Side-chain requirements for an antibody against a DinB family protein

Where a helix ends in a loop, a binder must cover nonpolar side chains while satisfying exposed backbone groups and nearby charges. The site considered here, on a DinB family protein from Bacteroidota, poses this problem to an antibody Fv across two helices and their adjoining loops. All structures and outcomes described are computational predictions, and none has been measured experimentally.

Target sequence: MKRLLLFLATGIVLSVNAVAQQPVNWTESDRAHLLAELTRSRDELTRETKGLSEKQWNFRDSSQSWSINQVIEHLSIWELLFQREISQALVGGPQPALQQKQQPDSVKLRFLLEEQPHITTEYTKPFTFSMPMGINTGENNTQWFLKMRNESLSYLLTTGEDLRAYYLKEGRGSIHQIYISIYGHTDRHLRQIRKIKANLQYPK

Starting Fv: VH: QVQLQESGPGLVKPSETLSLTCTVSGFSMSDYSLHWVRQAPGKGLEWLGVITGSGVTFYNTPFTSRLTISVDTSKNQFSLKLSSVTAADTAVYYCARRGDDMTFHWGQGTLVTVSS VL: EIVLTQSPDFQSVTPKEKVTITCRASQSVKSHLHWYQQKPDQSPKLLIKHATTLQSGIPSRFSGSGSGTDFTLTINSLEAEDAATYYCQQVLGPPFTFGQGTKLEIK

This is the structural model for those sequences.
Amino acid sequence: MKRLLLFLATGIVLSVNAVAQQPVNWTESDRAHLLAELTRSRDELTRETKGLSEKQWNFRDSSQSWSINQVIEHLSIWELLFQREISQALVGGPQPALQQKQQPDSVKLRFLLEEQPHITTEYTKPFTFSMPMGINTGENNTQWFLKMRNESLSYLLTTGEDLRAYYLKEGRGSIHQIYISIYGHTDRHLRQIRKIKANLQYPK
Amino acid sequence: QVQLQESGPGLVKPSETLSLTCTVSGFSMSDYSLHWVRQAPGKGLEWLGVITGSGVTFYNTPFTSRLTISVDTSKNQFSLKLSSVTAADTAVYYCARRGDDMTFHWGQGTLVTVSS
Amino acid sequence: EIVLTQSPDFQSVTPKEKVTITCRASQSVKSHLHWYQQKPDQSPKLLIKHATTLQSGIPSRFSGSGSGTDFTLTINSLEAEDAATYYCQQVLGPPFTFGQGTKLEIK
Repeated sequence: MKRLLLFLATGIVLSVNAVAQQPVNWTESDRAHLLAELTRSRDELTRETKGLSEKQWNFRDSSQSWSINQVIEHLSIWELLFQREISQALVGGPQPALQQKQQPDSVKLRFLLEEQPHITTEYTKPFTFSMPMGINTGENNTQWFLKMRNESLSYLLTTGEDLRAYYLKEGRGSIHQIYISIYGHTDRHLRQIRKIKANLQYPK
Repeated sequence: QVQLQESGPGLVKPSETLSLTCTVSGFSMSDYSLHWVRQAPGKGLEWLGVITGSGVTFYNTPFTSRLTISVDTSKNQFSLKLSSVTAADTAVYYCARRGDDMTFHWGQGTLVTVSS
Repeated sequence: EIVLTQSPDFQSVTPKEKVTITCRASQSVKSHLHWYQQKPDQSPKLLIKHATTLQSGIPSRFSGSGSGTDFTLTINSLEAEDAATYYCQQVLGPPFTFGQGTKLEIK
């Protein structure tokens, strides 16, 4: 919706909703924002995991808590799952009806920034394999995370697609908002890693 | 008004490093990416790579070992360095800003000749 | 890498003739294709964006058609000022490759 005409001289407001040439809804500013945030969260995660000892990687303050290694394993799995969602959304083609219903980015980001209890939903039940299993080392899990994140950055930098036009399903948001979920999810787990490191019993 | 201006030495010796600067105005560098494209005399256009104002880069595969693209936001400048040049690197070099509709705003270009 | 092949490489044309230039992509680029005109010692000038959309300020004698892998630039009544080299470019993904060019000359 690009044009609104308002005629006040007659006391009648006339709105002209022209179906204009559809402008690209995903702007270079949108692209730059995602690139900056994905780069920042990657670099912060790398900084938090650099040089950790085996004891530091595997420290748990209780049997109900994750170690840093388990957090990174979970993050690396979700990097792949997000890429799959984006791929599937692209295959479905543009969806103008869902685009018109899209929630603002700020609504999506606020949800990710709030410290919500981890509640099992119909969406989380199919992803039990994203729960950490302890199969790999912290270093290897970090390398896999970096591989996946760098693929996402390369795609974001170069894609010609309008990432606000594609949706996996109603309620999931556009591909642009899936990328918001990527860095928001990383940030939530960065806070978790920092909390683990702040534990008085965390190995030095 | 969006403006892009390439500058640098017009002559570079073989095996040395080609170094160019693109000075920009009329847009926020933090919001847009800058691309480098070259054109050998009498030949077609060849895309070299892209950088954002935050420094994220992607290089065309044949150039990954020789090409460095960088940004200095305090000077409103993007830079290109191409190492180990040969006569095959003689070209007009363009910088171009990608716009919101995936179209490009081109600089005027600068000829770089690689010759003894 | 997506290769763009233009046809013909060169064409000598009489004014007011209809000119057709084709661009074939080695794989689908959907509608993510631009057409440029370039005159000697000038940077490329955008004519057609997204396969079919005429750029503002470009004469209506220029038009673009196609999608996927096969694209056409048409000049419906050639003017003398249209003597130039024409390029297609795909902008779907990197490298953002160009066709090899089509040079038009006036008889």

Heavy- and light-chain residues carry the prefixes H: and L:, and target residues carry none. Numbering is sequential along each chain and follows no antibody convention.

In the starting model, H:Arg98 forms a salt bridge with Glu28 and a hydrogen bond to the Leu157 backbone, while lying near the like-charged Arg31. H:Phe58, L:Pro94 and L:Phe96 gather around Thr158, and L:Lys30 pairs with Glu161. Each variant is compared with the parent sequence, meaning the best design up to that point.

(1) H:Asp101Phe, in CDR-H3, increases predicted affinity. Neither side chain holds a steady contact with the target, although L:His32 gains a hydrogen bond to the Gly160 backbone. Removing a carboxylate from a loop that approaches Glu28 may help, but the direct contacts offer no explanation. The mutation is carried forward.

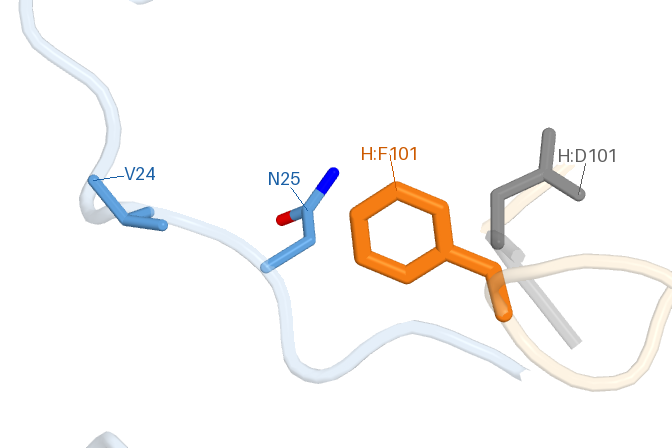
H:Asp101Phe is shown with Val24 and Asn25, with the old side chain in gray, the new one in orange and target residues in blue. Each close-up shows one of several predicted models, with close polar atoms joined by dashes; only those that persist from model to model count as bonds in the text.

(2) H:Phe101Ser with L:Val91Ile leaves predicted affinity about the same. Serine also lacks a steady contact, and isoleucine, like valine, only grazes Gly160. L:His32 shifts its hydrogen bond from Gly160 to Glu161. The tolerance of serine suggests that the preceding gain owes more to losing aspartate than to adding a ring. The parent sequence is retained.

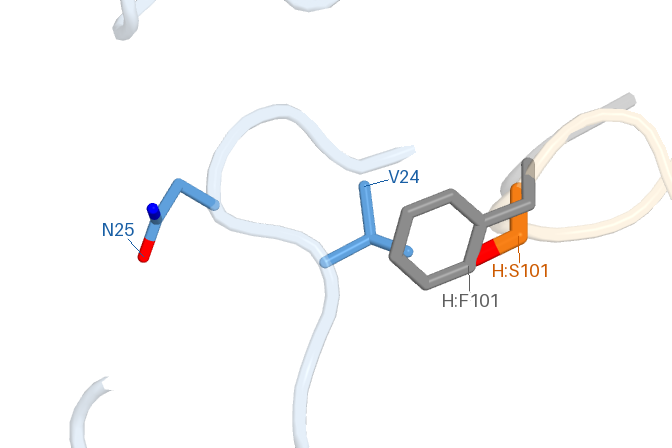
H:Phe101Ser is shown with Val24 and Asn25.

(3) With H:Gly99Arg, H:Met102Asp and L:Leu92Thr, the modelled interaction gets much weaker. In the parent, H:Gly99 skims Glu28, H:Met102 rests on Gly160, and L:Leu92 lies against Glu161 while bonding backbone to backbone with Gly160. The variant cannot be placed reliably, so crowding by arginine or repulsion between aspartate and Glu161 remains conjecture. None of the mutations is kept.

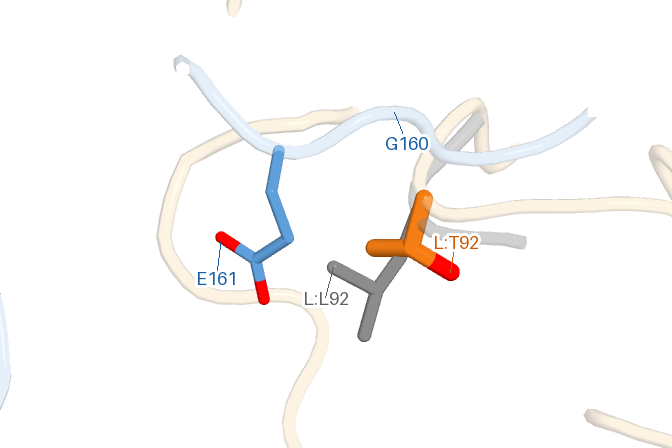
L:Leu92Thr is superimposed on the parent's pose beside Gly160 and Glu161.

(4) Combining H:Arg98His and L:Phe96Asp is predicted to be very harmful. No dependable binding geometry emerges. Histidine, shorter and mostly neutral, probably cannot span Glu28 and the Leu157 backbone as arginine does, and aspartate puts a charge where a ring covered Thr158. Either could be responsible, and both are set aside.

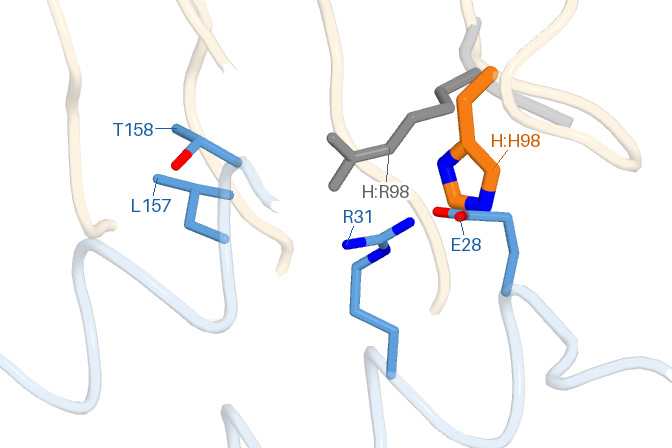
H:Arg98His is overlaid on the parent's pose with Glu28, Arg31, Leu157 and Thr158.

(5) H:Arg98Phe, H:Met102Pro and L:Val91Ile together decrease predicted affinity sharply. The variant's placement is again uncertain. Phenylalanine cannot form the salt bridge to Glu28, and proline may distort the loop where methionine met Gly160. Since L:Val91Ile is tolerated in variant 2, suspicion falls on the heavy chain. The parent sequence stands.

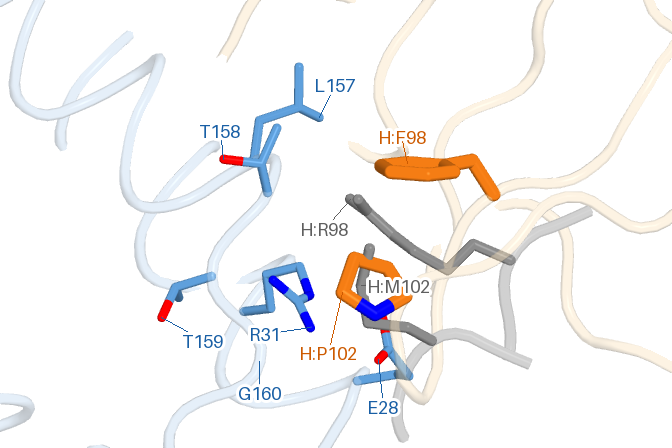
H:Arg98Phe and H:Met102Pro are shown with Glu28, Arg31 and Leu157 through Gly160.

(6) L:Pro94His alone makes the modelled interaction far weaker. Histidine sits against Thr158 as proline did, while H:Asp100 loses contact with Thr27. These modest changes hardly account for so large an effect, though the bulkier ring may fit poorly at the end of the helix. Histidine is not adopted.

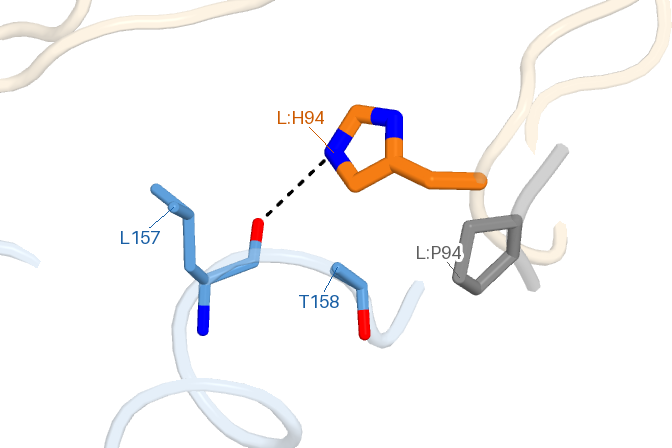
L:Pro94His is shown beside Leu157 and Thr158.

(7) For H:Arg98Lys, H:Gly99Arg and L:Val91Asn, predicted affinity decreases steeply. The model settles on no reliable pose. Lysine preserves the charge facing Glu28 but lacks arginine's branched array of hydrogen-bond donors. Its adequacy cannot be judged separately, because the other mutations add bulk near Glu28 and polarity near Gly160. The parent sequence is unchanged.

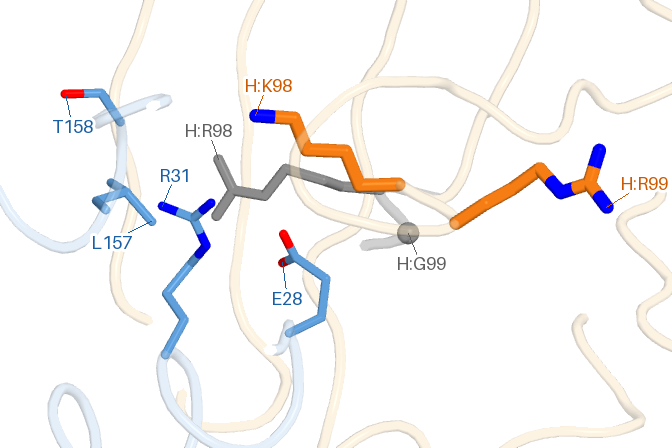
H:Arg98Lys and H:Gly99Arg are shown with Glu28, Arg31, Leu157 and Thr158.

(8) With L:Pro94Gly and L:Phe96Tyr, the modelled interaction gets stronger. Both original residues simply lean on Thr158. Glycine, which has the backbone NH that proline lacks, now hydrogen-bonds to Thr158 through its main chain. Tyrosine preserves the packing and adds a hydrogen bond to the Thr158 backbone, and L:His32 regains its bond to Glu161. Better satisfaction of polar groups at the helix end plausibly explains the gain. Both mutations enter the parent sequence, their separate contributions unresolved.

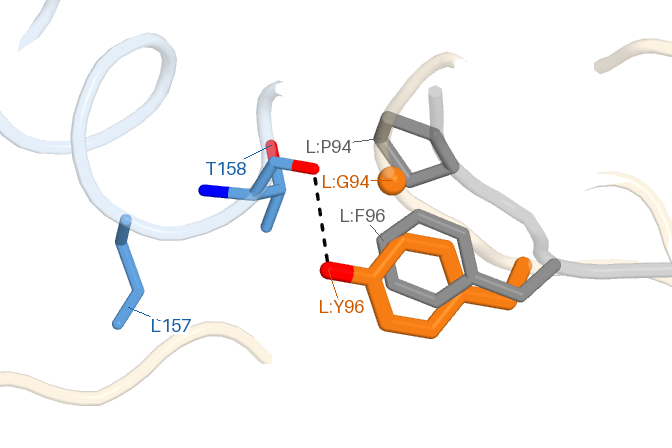
L:Pro94Gly and L:Phe96Tyr are shown beside Leu157 and Thr158.

(9) The set H:Asp31Met, H:Ser33His and H:Ser54Ile is predicted to be harmful. Residues that had little or no contact give way to methionine against Ser29, histidine against Ala32 and isoleucine against Ala36 and Thr39. Meanwhile, H:Asp100 loses a contact with Val24 present in the parent. The added bulk may displace the heavy chain, offsetting the new packing. The set is discarded.

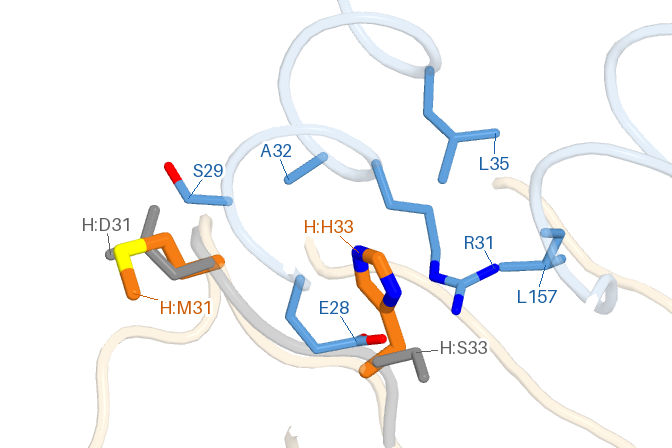
H:Ser33His and H:Asp31Met are shown with Glu28, Ser29, Arg31, Ala32, Leu35 and Leu157.

(10) H:Ser33Gly, H:Val56Gln and H:Arg98Asn greatly decrease predicted affinity. Glycine gives up only marginal contacts, and glutamine reaches Leu153 and hydrogen-bonds to Arg42. Asparagine hydrogen-bonds to Glu28 but forfeits the salt bridge and the link to Leu157, while H:Asp100 disengages from Val24, Thr27 and Glu28. Loss of the arginine is the likeliest cause, and the parent sequence remains.

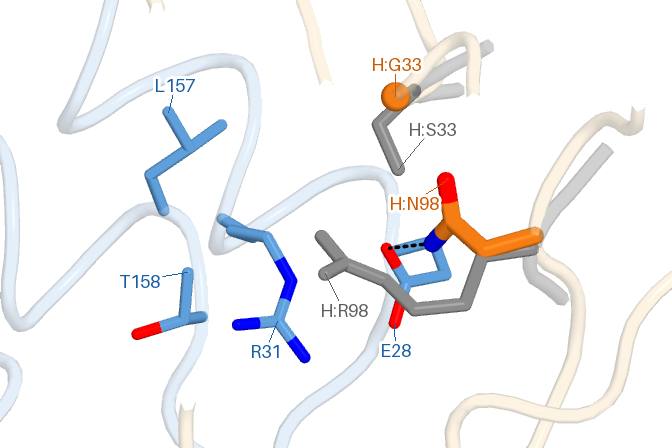
H:Arg98Asn and H:Ser33Gly are shown with Glu28, Arg31, Leu157 and Thr158.

(11) Together, H:Met29Leu, H:Asp100Ser and L:Thr53Asn are predicted to be harmless, with no clear benefit. The first and third positions have no steady target contact before or after. Serine abandons the aspartate's contacts with Val24, Thr27 and the Glu28 backbone, while H:Asp31 settles against Ser29. The H:Asp100 contacts therefore seem dispensable or readily compensated. These mutations are not carried forward.

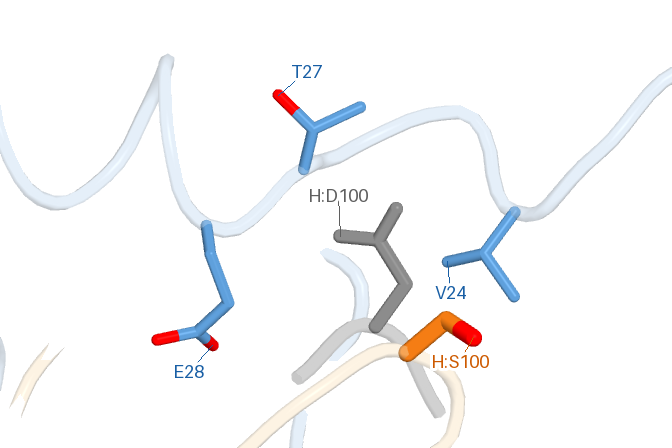
H:Asp100Ser is shown with Val24, Thr27 and Glu28.

(12) With H:Thr52Ser, H:Phe101Gly and L:Gly93Leu, predicted affinity increases. Leucine lies against Tyr155 and Thr159, where glycine merely skimmed the surface. Serine, like threonine, brushes Leu35 and Leu157, and H:Gly101 gives up the Val24 contact that phenylalanine makes in this parent. H:Asp100 also leaves Val24, and L:His32 trades its Gly160 bond for packing against Glu161. Nonpolar burial by leucine is a plausible source of the gain, though it is not tested alone. This variant becomes the parent sequence.

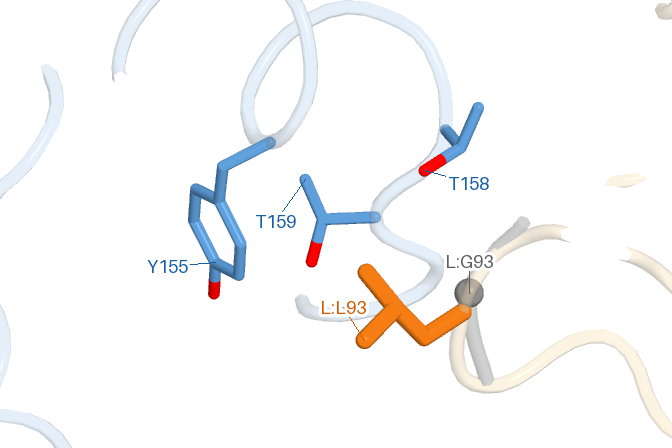
L:Gly93Leu is shown with Tyr155, Thr158 and Thr159.

(13) H:Ser52Thr, H:Phe58Tyr and L:Leu93Asn weaken the modelled interaction. Threonine and tyrosine keep the contacts of their predecessors, but the polar asparagine leaves Tyr155 and scarcely reaches Thr158 and Thr159. H:Ser54 also withdraws from Ala36, and H:Val56 from Leu153 and Leu157. Reduced packing by both chains probably contributes, and the parent sequence is kept.

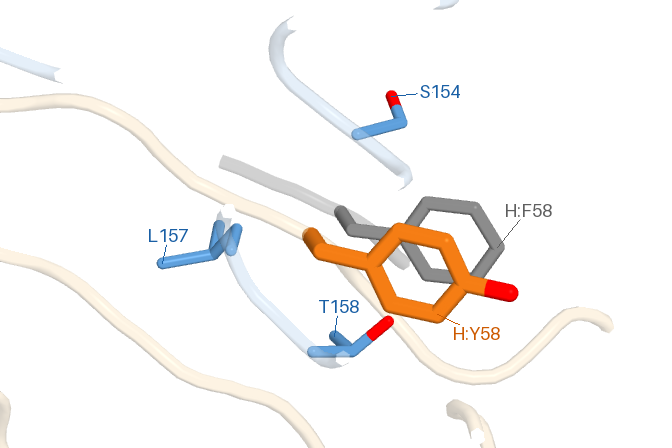
H:Phe58Tyr is shown with Ser154, Leu157 and Thr158.

(14) For H:Val56Ile, L:Leu93His and L:Gly94Val, predicted affinity decreases. H:Val56 nestles among Leu35, Leu153 and Leu157, whereas isoleucine retains only Leu157. Histidine loses the leucine's hold on Tyr155 and Thr159, and L:Val94 touches Thr158 without the backbone hydrogen bond. Packing against Ala36, Ser154 and Glu161 also diminishes elsewhere. Any of the mutations could contribute, and none is retained.

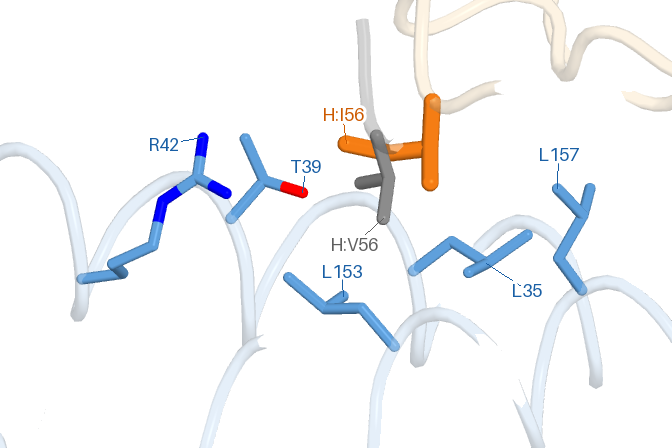
H:Val56Ile is shown with Leu35, Thr39, Arg42, Leu153 and Leu157.

The best design overall is variant 12, which differs from the start by H:Thr52Ser, H:Asp101Gly, L:Gly93Leu, L:Pro94Gly and L:Phe96Tyr. Its interface is modelled with confidence, and its predicted interaction is far stronger than that of the starting Fv.

Final Fv: VH: QVQLQESGPGLVKPSETLSLTCTVSGFSMSDYSLHWVRQAPGKGLEWLGVISGSGVTFYNTPFTSRLTISVDTSKNQFSLKLSSVTAADTAVYYCARRGDGMTFHWGQGTLVTVSS VL: EIVLTQSPDFQSVTPKEKVTITCRASQSVKSHLHWYQQKPDQSPKLLIKHATTLQSGIPSRFSGSGSGTDFTLTINSLEAEDAATYYCQQVLLGPYTFGQGTKLEIK

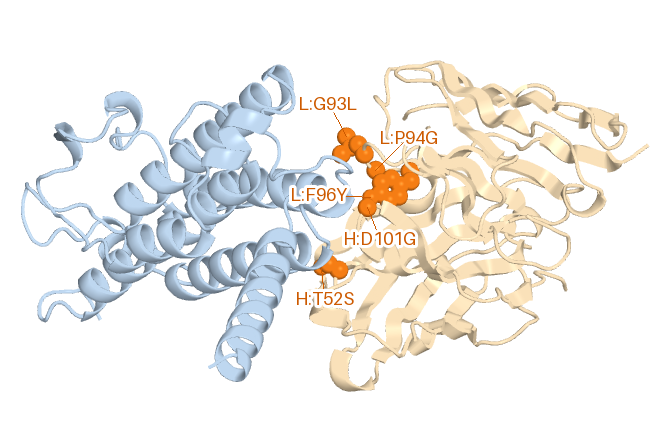
The whole final complex is shown with the target in pale blue, the binder in pale orange and side chains that differ from the start as orange spheres.

For this target, the predictions favor a binder that grips the helix end and loop from Leu157 to Glu161 while reaching across to Glu28. H:Arg98 connects these regions, and every variant replacing it fares far worse, although each also carries other mutations. Around Thr158, the preferred combination is the accessible backbone of L:Gly94 and the hydrogen-bonding ring of L:Tyr96. Nonpolar side chains flank this center: L:Leu93 on Tyr155, H:Val50 and H:Val56 on the leucine patch, H:Phe58 on Ser154 and Thr158, and H:Met102 on Gly160. L:Lys30 and L:His32 supply charge and hydrogen bonding to Glu161, though neither is varied.

The predictions disfavor aspartate at H:101, where a large side chain appears unnecessary, and strongly disfavor histidine at L:94. Less directly, the combined mutations argue against arginine at H:99, polar residues at L:93 and extra bulk along the helix from Ser29 to Thr39, even when that bulk creates new contacts.